# Mutations in a minibinder against a DjlA N-terminal domain-containing protein

Our target was the co-chaperone DjlA N-terminal domain-containing protein from unclassified Zetaproteobacteria.

Target sequence: MLKRLKDLFGANADDFPADEHDIATAVAALMVEVMLMDGRMDDAEHNMIASLLQRRFGLDDDEIQTLIARATRAADKAHDLFQFTSRIIKAYAIEQRSGIIRELWGVAMADGHVDAYEEQVIRRIAELIGVHHKHFIDAKIQARESRHE

Starting minibinder sequence: SDEDAKEMKEALEELAAFLKELKEKEPGEDNEKLVKRLEKIAAKGEKAYEKHKKNKEARFGYRFFRLNLLYVSEQFMAIILAVEAAEAAQ

The predicted pose of the binder on its target:
């Protein structure tokens, strides 16, 4: 029964080398997932993702471009979502995961508008990585306040 | 928003209804029936994607569907494990 449930979202699939699910790729892929939900290639959202990843991982411009390209390819593969959320749960304490949710809100707010679809995606991701609703809401408020400073 | 995205929207609605039923599950419900139903919903979403995958709106709906399918499947697995743990404690 558990194996059948894991089959539904590809958790049993052996499609990826183990190192393609590193923490930087996992975080970047979730940011790209939010960006792709509004259906536009938006320079503001892309630039926000690059800025957030550079700050979080200390990467240079070439490393950031490589990471975003890898994350975009990984986000197109539906089987990777489980691996990304699992990696984040394994790597980060709950307070650090709330920080990732704040960054996702930052991506969604980059062009000044949050699409209802983007909010639903961020809420689902928060639930998948164990961020409680209160912290999901607090992260939204904090991201909005940072944008207006 | 148009006919090409309608089948994906239906799959999403079925998944949401399944999640609601799962959270309201009564003790002793047949988990095999529920797994089969979820497998049918998953197949419906996959079929809708394959039929309309060149349509931008349907592709975006499928991404959301897969995110939700992961969530619902994890919630269901947690319920199964909790029931097994409770039975082992008796």
């Amino acid at each position: 029964m558990l194996k059948r449930l894991k089959d539904l979202f590809g958790a049993n699939a052996d499609d990826f080398p183990a190192d393609e699910h590193d923490i930087a790729t996992a975080v970047a892929a979730l940011m790209v997932e939010v960006m792709l939900m509004d259906g536009r290639m938006d320079d503001a959202e892309h630039n926000m993702i690059a800025s957030l990843l550079q700050r979080r991982f200390g990467l240079d411009d070439d490393e950031i471009q490589t990471l975003i390209a890898r994350a975009t390819r990984a986000a197109d593969k539906a089987h990777d979502l489980f691996q990304f959320t699992s990696r984040i749960i394994k790597a980060y304490a709950i307070e650090q995961r709330s920080g990732i949710i704040r960054e996702l809100w930052g991506v969604a707010m980059a062009d000044g508008h949050v699409d209802a679809y983007e909010e639903q995606v961020i809420r689902r991701i928060a639930e998948l990585i164990g961020v409680h609703h209160k912290h999901f809401i607090d992260a939204k408020i904090q991201a909005r306040e940072s944008r207006h400073e | 928003s148009d006919e090409d995205a309608k089948e994906m929207k239906e799959a999403l609605e079925e998944l949401a209804a399944f999640l609601k039923e799962l959270k309201e599950k009564e003790p002793g419900e047949d988990n095999e029936k529920l797994v089969k139903r979820l497998e049918k919903i998953a197949a419906k979403g996959e079929k809708a994607y394959e039929k309309h995958k060149k349509n931008k709106e349907a592709r975006f709906g499928y991404r959301f569907f897969r995110l939700n399918l992961l969530y619902v499947s994890e919630q269901f697995m947690a319920i199964i494990l909790a029931v097994e743990a409770a039975e082992a404690a008796q």

All structures and binding changes were computed rather than measured, and reflected a model's assessment of each variant's interface.

## L38F+E39D

Our first variant, L38F+E39D, was predicted to bind worse than the starting design, which remained our baseline. On the binder's second helix, Leu38 and Glu39 had both rested against target Leu8, and Glu39 had formed a salt bridge with target Arg4. The shorter Asp39 kept that bridge but no longer reached Leu8, while Phe38 met target Leu5 instead.

Nearby, binder Glu32 lost its bridge to Arg4, and binder Val35 came away from Arg4 and Leu5. The helix seemed to fit less snugly, although we could not tell which mutation was responsible.

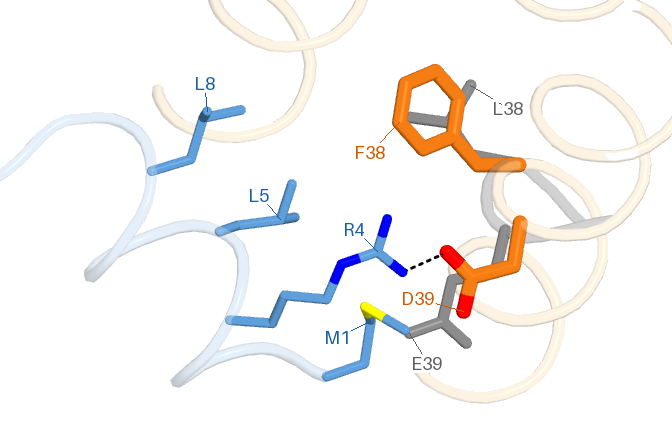
L38F+E39D beside target Met1, Arg4, Leu5 and Leu8, with old side chains in gray, new ones in orange and target residues in blue. Dashes in these pictures mark polar contacts in a single prediction; a bond that most other predictions lack is treated as absent in the text.

## F64L+I80V

On the third helix, F64L+I80V was predicted to bind better. Both mutations made a hydrophobic side chain smaller. Binder Phe64 had lain across target Tyr117, Gln120 and Val121, whereas Leu64 touched only Gln120 in this model. Binder Val80 met target Met1 and Leu2, just as isoleucine had.

So where did the gain come from? Binder Arg66 acquired a salt bridge with target Glu33, and perhaps less bulk let the helix settle into a better position. Neither mutation was tested alone, and both went into the new baseline.

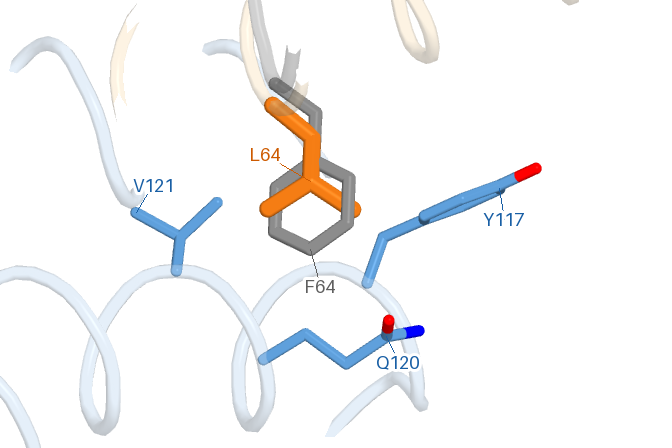
F64L beside target Tyr117, Gln120 and Val121.

## E57N

With E57N, predicted binding was greatly reduced. Glu57, on the binder's third helix, had only grazed target Tyr117, yet with asparagine there the binder could not be placed reliably on the target. The mutation removed a charge and introduced a residue less inclined to form a helix. Either might have mattered, but the contacts did not explain so large a loss.

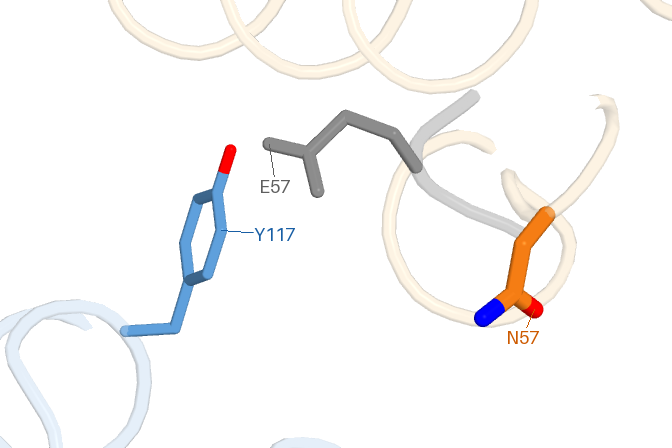
E57N near target Tyr117, with the variant laid onto the baseline's pose.

## L70F

L70F was predicted to destabilize the complex. Leu70, midway along the binder's third helix, had sat in a hydrophobic cluster of target Phe9, Leu81, Phe82 and Leu128. Phenylalanine kept these partners except for Leu81.

The changes spread along the helix. Binder Arg63 and Arg66 gained hydrogen bonds to the target backbone, but Arg63 lost its salt bridge with target Asp76 and its packing against Leu36, and binder Phe60 left target Gly39. The ring was probably too bulky to occupy leucine's place without disturbing its neighbors.

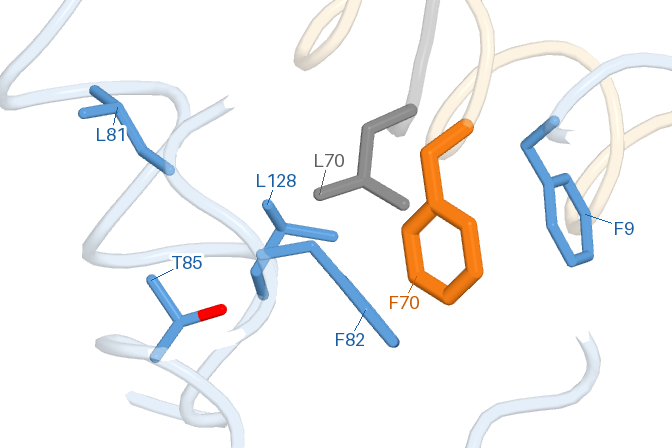
L70F among target Phe9, Leu81, Phe82, Thr85 and Leu128.

## R63A+L67W

Next came R63A+L67W, which was predicted to bind far worse. In the baseline, binder Arg63 had formed salt bridges with target Glu33 and Asp76, leaned on Leu36 and Met37, and donated a hydrogen bond to the backbone of Ala75. One turn along, binder Leu67 had nestled against target Leu81, Val121 and Arg124.

The variant gave no trustworthy arrangement of the complex. Alanine could not supply arginine's polar interactions, and tryptophan may have crowded the leucine site, but this pair did not separate those effects.

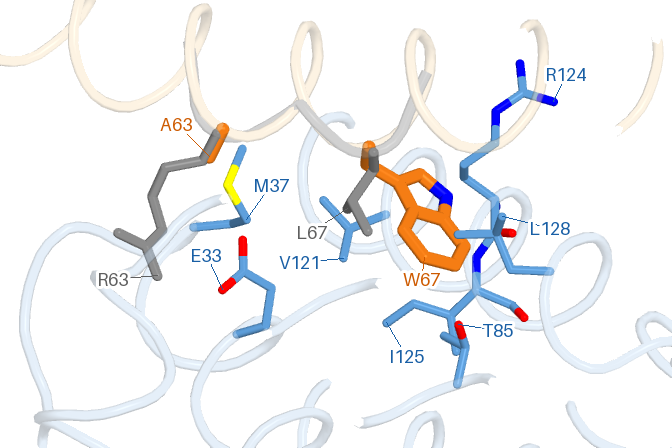
R63A+L67W laid onto the baseline's pose, near target Glu33, Met37, Val121, Arg124 and Ile125.

## L64K+N68A

For L64K+N68A, the prediction was a strongly destabilized complex. On the binder's third helix, Leu64 had touched target Gln120, and Asn68 had made a hydrogen bond to target Arg124. With the variant's placement uncertain, we could only reason from chemistry. Lysine would have brought a positive charge to a partly hydrophobic patch near Arg124, and alanine would have removed the hydrogen bond. Either or both could have caused the loss.

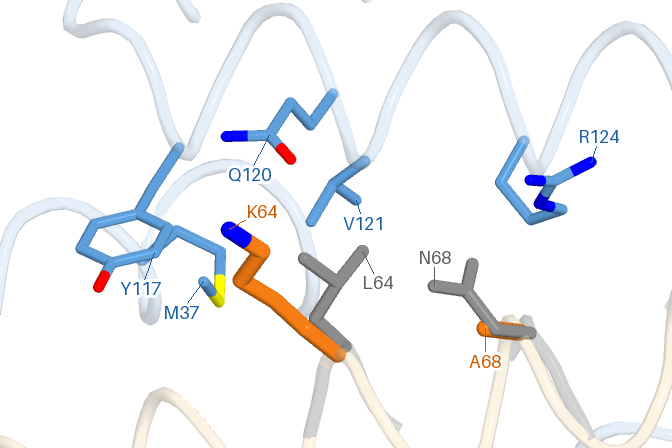
L64K+N68A laid onto the baseline's pose, with target Met37, Tyr117, Gln120, Val121 and Arg124.

## V35W

Back on the second helix, V35W reduced predicted binding. Binder Val35 had fitted against target Met1 and Arg4, while the much larger tryptophan touched only Arg4. Binder Asn31 also lost Met1, and on the third helix, Ser73 and Phe76 lost target Phe9 and Leu5, respectively. New contacts from binder Leu69 and Met77 apparently did not compensate. The likely lesson was that this position had little room for a large ring.

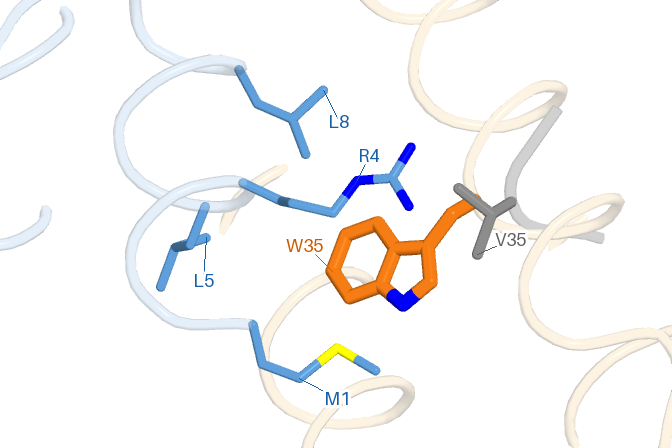
V35W beside target Met1, Arg4, Leu5 and Leu8.

## R63M

R63M was predicted to bind much worse. Methionine offered a long, flexible side chain without arginine's charged tip. It touched target Glu33, but the salt bridges with Glu33 and Asp76 were gone, as were the hydrogen bond to Ala75 and the packing against Leu36 and Met37. Binder Arg66 also lost its bond to the backbone of Asp76. Because position 63 changed alone this time, we could infer that a long hydrophobic chain was no substitute for arginine at this acidic patch.

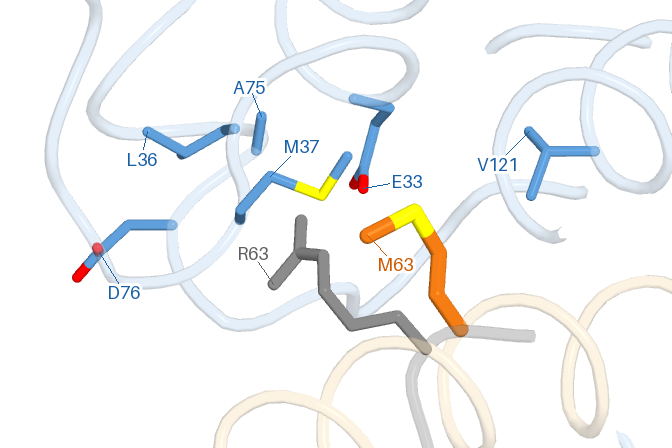
R63M among target Glu33, Leu36, Met37, Ala75 and Asp76.

## Y71R

Predicted binding fell sharply with Y71R. Tyr71, on the binder's third helix, had lain against target Arg124, Glu127 and Leu128, where a flat ring could cover both the leucine and the carbon chains of the charged residues. No dependable binding geometry emerged with arginine. Losing the ring was a plausible cause, and repulsion from Arg124 may have added to it.

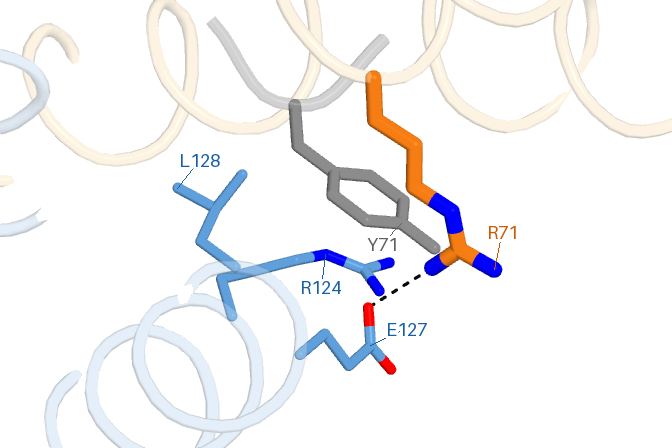
Y71R beside target Arg124, Glu127 and Leu128.

## R66Y

R66Y was predicted to destabilize the complex severely. Binder Arg66 had bridged to target Glu33, bonded to the backbones of Ala75 and Asp76, and touched Ala78. Tyrosine kept Ala78, added packing against target Phe9, His79 and Leu81, and made hydrogen bonds to the backbones of Phe9 and His79.

That sounded like a generous exchange, but the charge pairing was gone. Binder Arg63, Leu70 and Tyr71 also lost target Met37, Leu81 and Leu128, respectively. The new contacts seemed to be worth less than those they displaced.

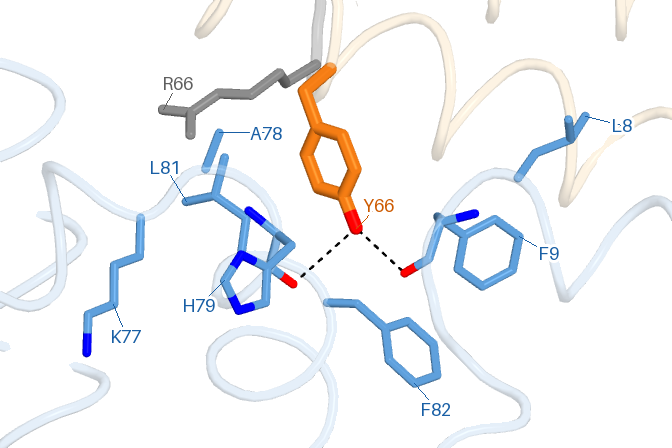
R66Y among target Phe9, Lys77, Ala78, His79 and Leu81.

## Y71E+V80W

The Y71E+V80W variant was predicted to bind far worse. Binder Tyr71 had covered target Arg124, Glu127 and Leu128, and binder Val80 had met target Met1 and Leu2. The variant could not be docked with any certainty, so its contacts were unknown. Glutamate removed the ring and might have repelled Glu127, which would fit the earlier loss with a charged residue at 71. However, the bulky tryptophan at 80 could also have been responsible.

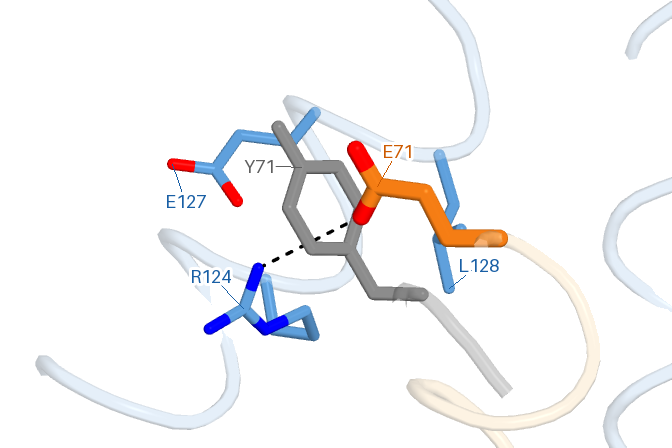
Y71E beside target Arg124, Glu127 and Leu128.

## R63Y

R63Y brought a large reduction in predicted binding. Of binder Arg63's partners on the target, tyrosine retained only Met37. Binder Arg66 suffered as well, losing its salt bridge with target Glu33 and its backbone bonds to Ala75 and Asp76. Together with the methionine result, this suggested that the neighboring arginines worked as a network, with Arg63 helping to hold Arg66 in place.

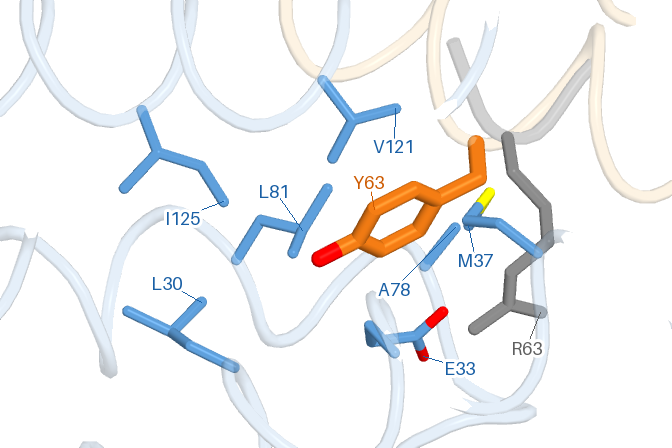
R63Y among target Glu33, Met37, Ala78, Leu81 and Val121.

## L19E

On the first helix, L19E was predicted to stabilize the complex. Binder Leu19 had scarcely reached target Arg124, but glutamate formed a salt bridge with it. That arginine was already in contact with binder Leu67, Asn68 and Tyr71, so the gain probably came from giving its positive charge a partner. L19E joined F64L+I80V in the baseline.

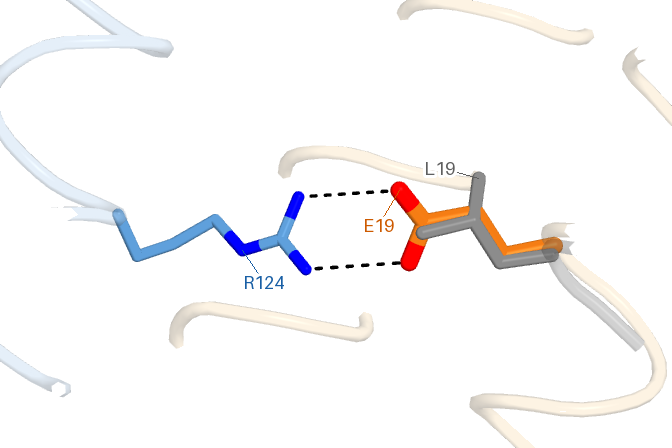
L19E beside target Arg124.

## R66G

Against that updated baseline, R66G was predicted to bind worse. Binder Arg66 had been bridging to target Glu33 and bonding to the backbones of Ala75 and Asp76. Glycine merely brushed target Leu81, and binder Glu57 lost a hydrogen bond to target Tyr117. The missing polar interactions offered a likely explanation, as they had with tyrosine, and glycine's flexibility may also have loosened the helix.

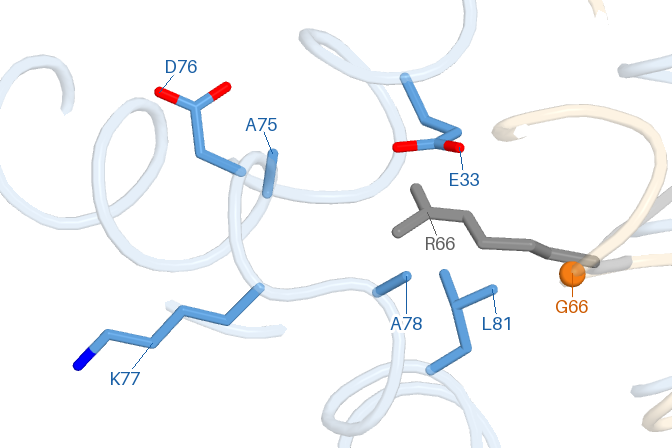
R66G near target Glu33, Ala75, Asp76 and Leu81.

## N31M+V35E

With N31M+V35E, predicted binding was essentially unchanged, and we kept the baseline. On the binder's second helix, Asn31 had rested on target Met1, which the new methionine hardly touched. Binder Glu35 kept valine's contact with Met1 but lost target Arg4, forming no salt bridge despite the opposite charges. Binder Glu32 also lost its bridge to Arg4, and binder Leu38 and Glu39 left target Leu8. This region seemed to tolerate some rearrangement, although the contacts did not explain why these losses cost so little.

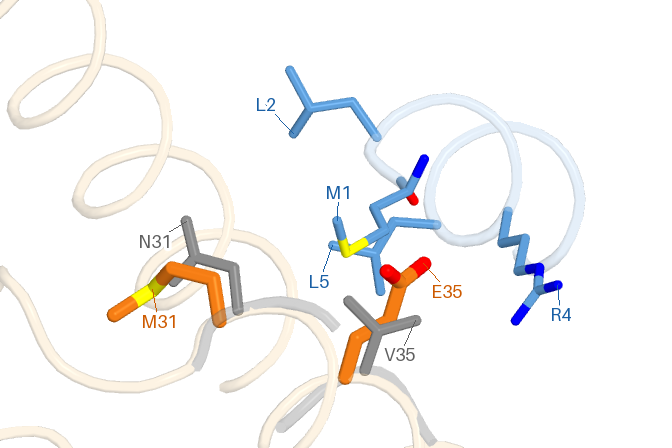
N31M+V35E beside target Met1, Leu2, Arg4 and Leu5.

## L64I

L64I was predicted to destabilize the complex. In the current baseline, binder Leu64 reached target Tyr117, Gln120 and Val121. Isoleucine kept Tyr117 and picked up target Met37, but gave up Gln120 and Val121. Since these side chains shared the same size and similar hydrophobicity, shape was the probable cause, with isoleucine's branch sitting closer to the backbone.

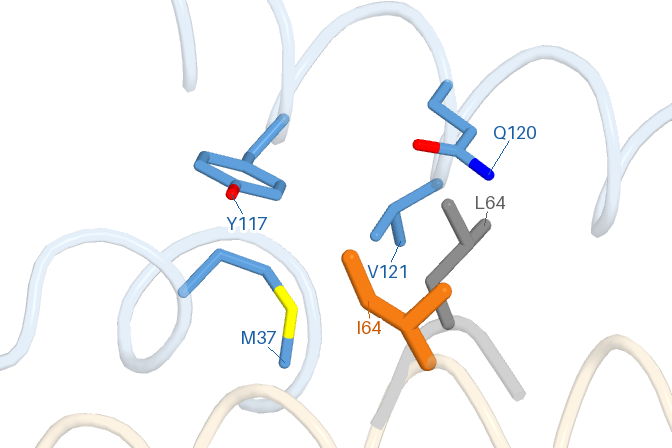
L64I among target Met37, Tyr117, Gln120 and Val121.

## F60R

F60R improved predicted binding. Phe60, on the binder's third helix, had leaned on target Met37 and Tyr117. Arginine preserved that packing while adding a hydrogen bond to the backbone of Met37 and a salt bridge with target Asp115. Binder Arg66 also gained contact with target Leu81, although binder Glu57 lost its bond to Tyr117.

Arginine's long chain apparently did the ring's job while its tip reached polar partners that phenylalanine could not use. F60R was carried into the baseline.

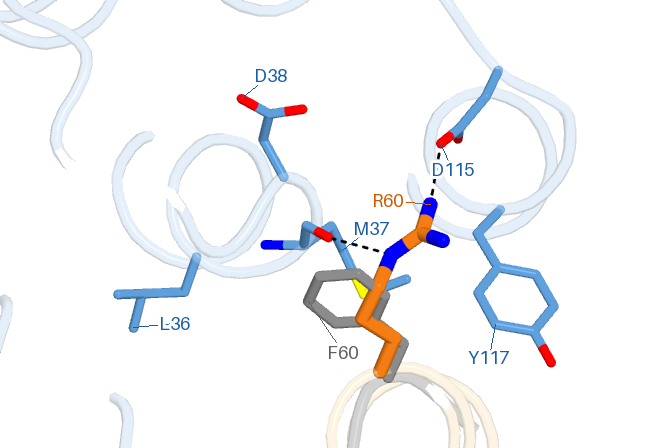
F60R among target Leu36, Met37, Asp38, Asp115 and Tyr117.

## L81R

L81R left predicted binding about the same. Binder Leu81, toward the end of the third helix, had touched target Leu2, and arginine did so too. Its charge came close to the similarly charged target Lys6, with little apparent cost, perhaps because both flexible side chains could reach solvent. The mutation was not carried forward.

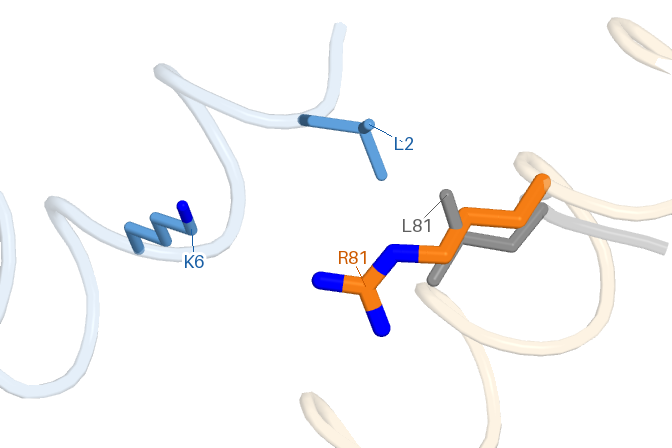
L81R beside target Leu2 and Lys6.

## L19E+F60R+F64L+I80V

The best design overall combined L19E+F60R+F64L+I80V. It was predicted to bind far better than the starting design, and its interface was modelled with confidence.

Final sequence: SDEDAKEMKEALEELAAFEKELKEKEPGEDNEKLVKRLEKIAAKGEKAYEKHKKNKEARRGYRLFRLNLLYVSEQFMAIVLAVEAAEAAQ

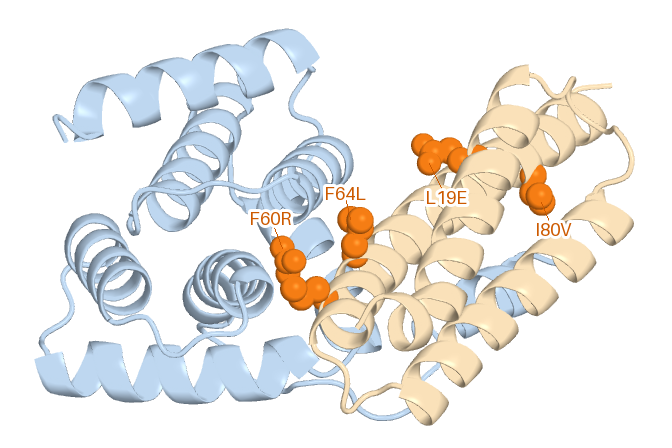
The whole final complex, with the target in pale blue, the binder in pale orange and the side chains that differed from the start as orange spheres.

So what did this target want from a binder? The predictions favored a third helix with a closely fitting hydrophobic face. Binder Leu64, Leu67 and Leu70 formed its center, Tyr71 laid a ring against target Arg124, Glu127 and Leu128, and binder Phe76, Met77 and Val80 covered the target's N-terminal residues. The second helix supported that end, doing better with valine than tryptophan at 35.

Around this face, the predictions favored complementary charges. Binder Arg63 and Arg66 engaged the acidic patch and exposed backbone around target Glu33 and Asp76, binder Arg60 paired with target Asp115, and binder Glu19 joined Asn68 in holding target Arg124.

The predictions argued against replacing binder Arg63, Arg66 or Tyr71, and against asparagine at 57, isoleucine at 64 or phenylalanine at 70. The single mutations they favored each added a salt bridge to a nearby target charge while preserving the existing packing.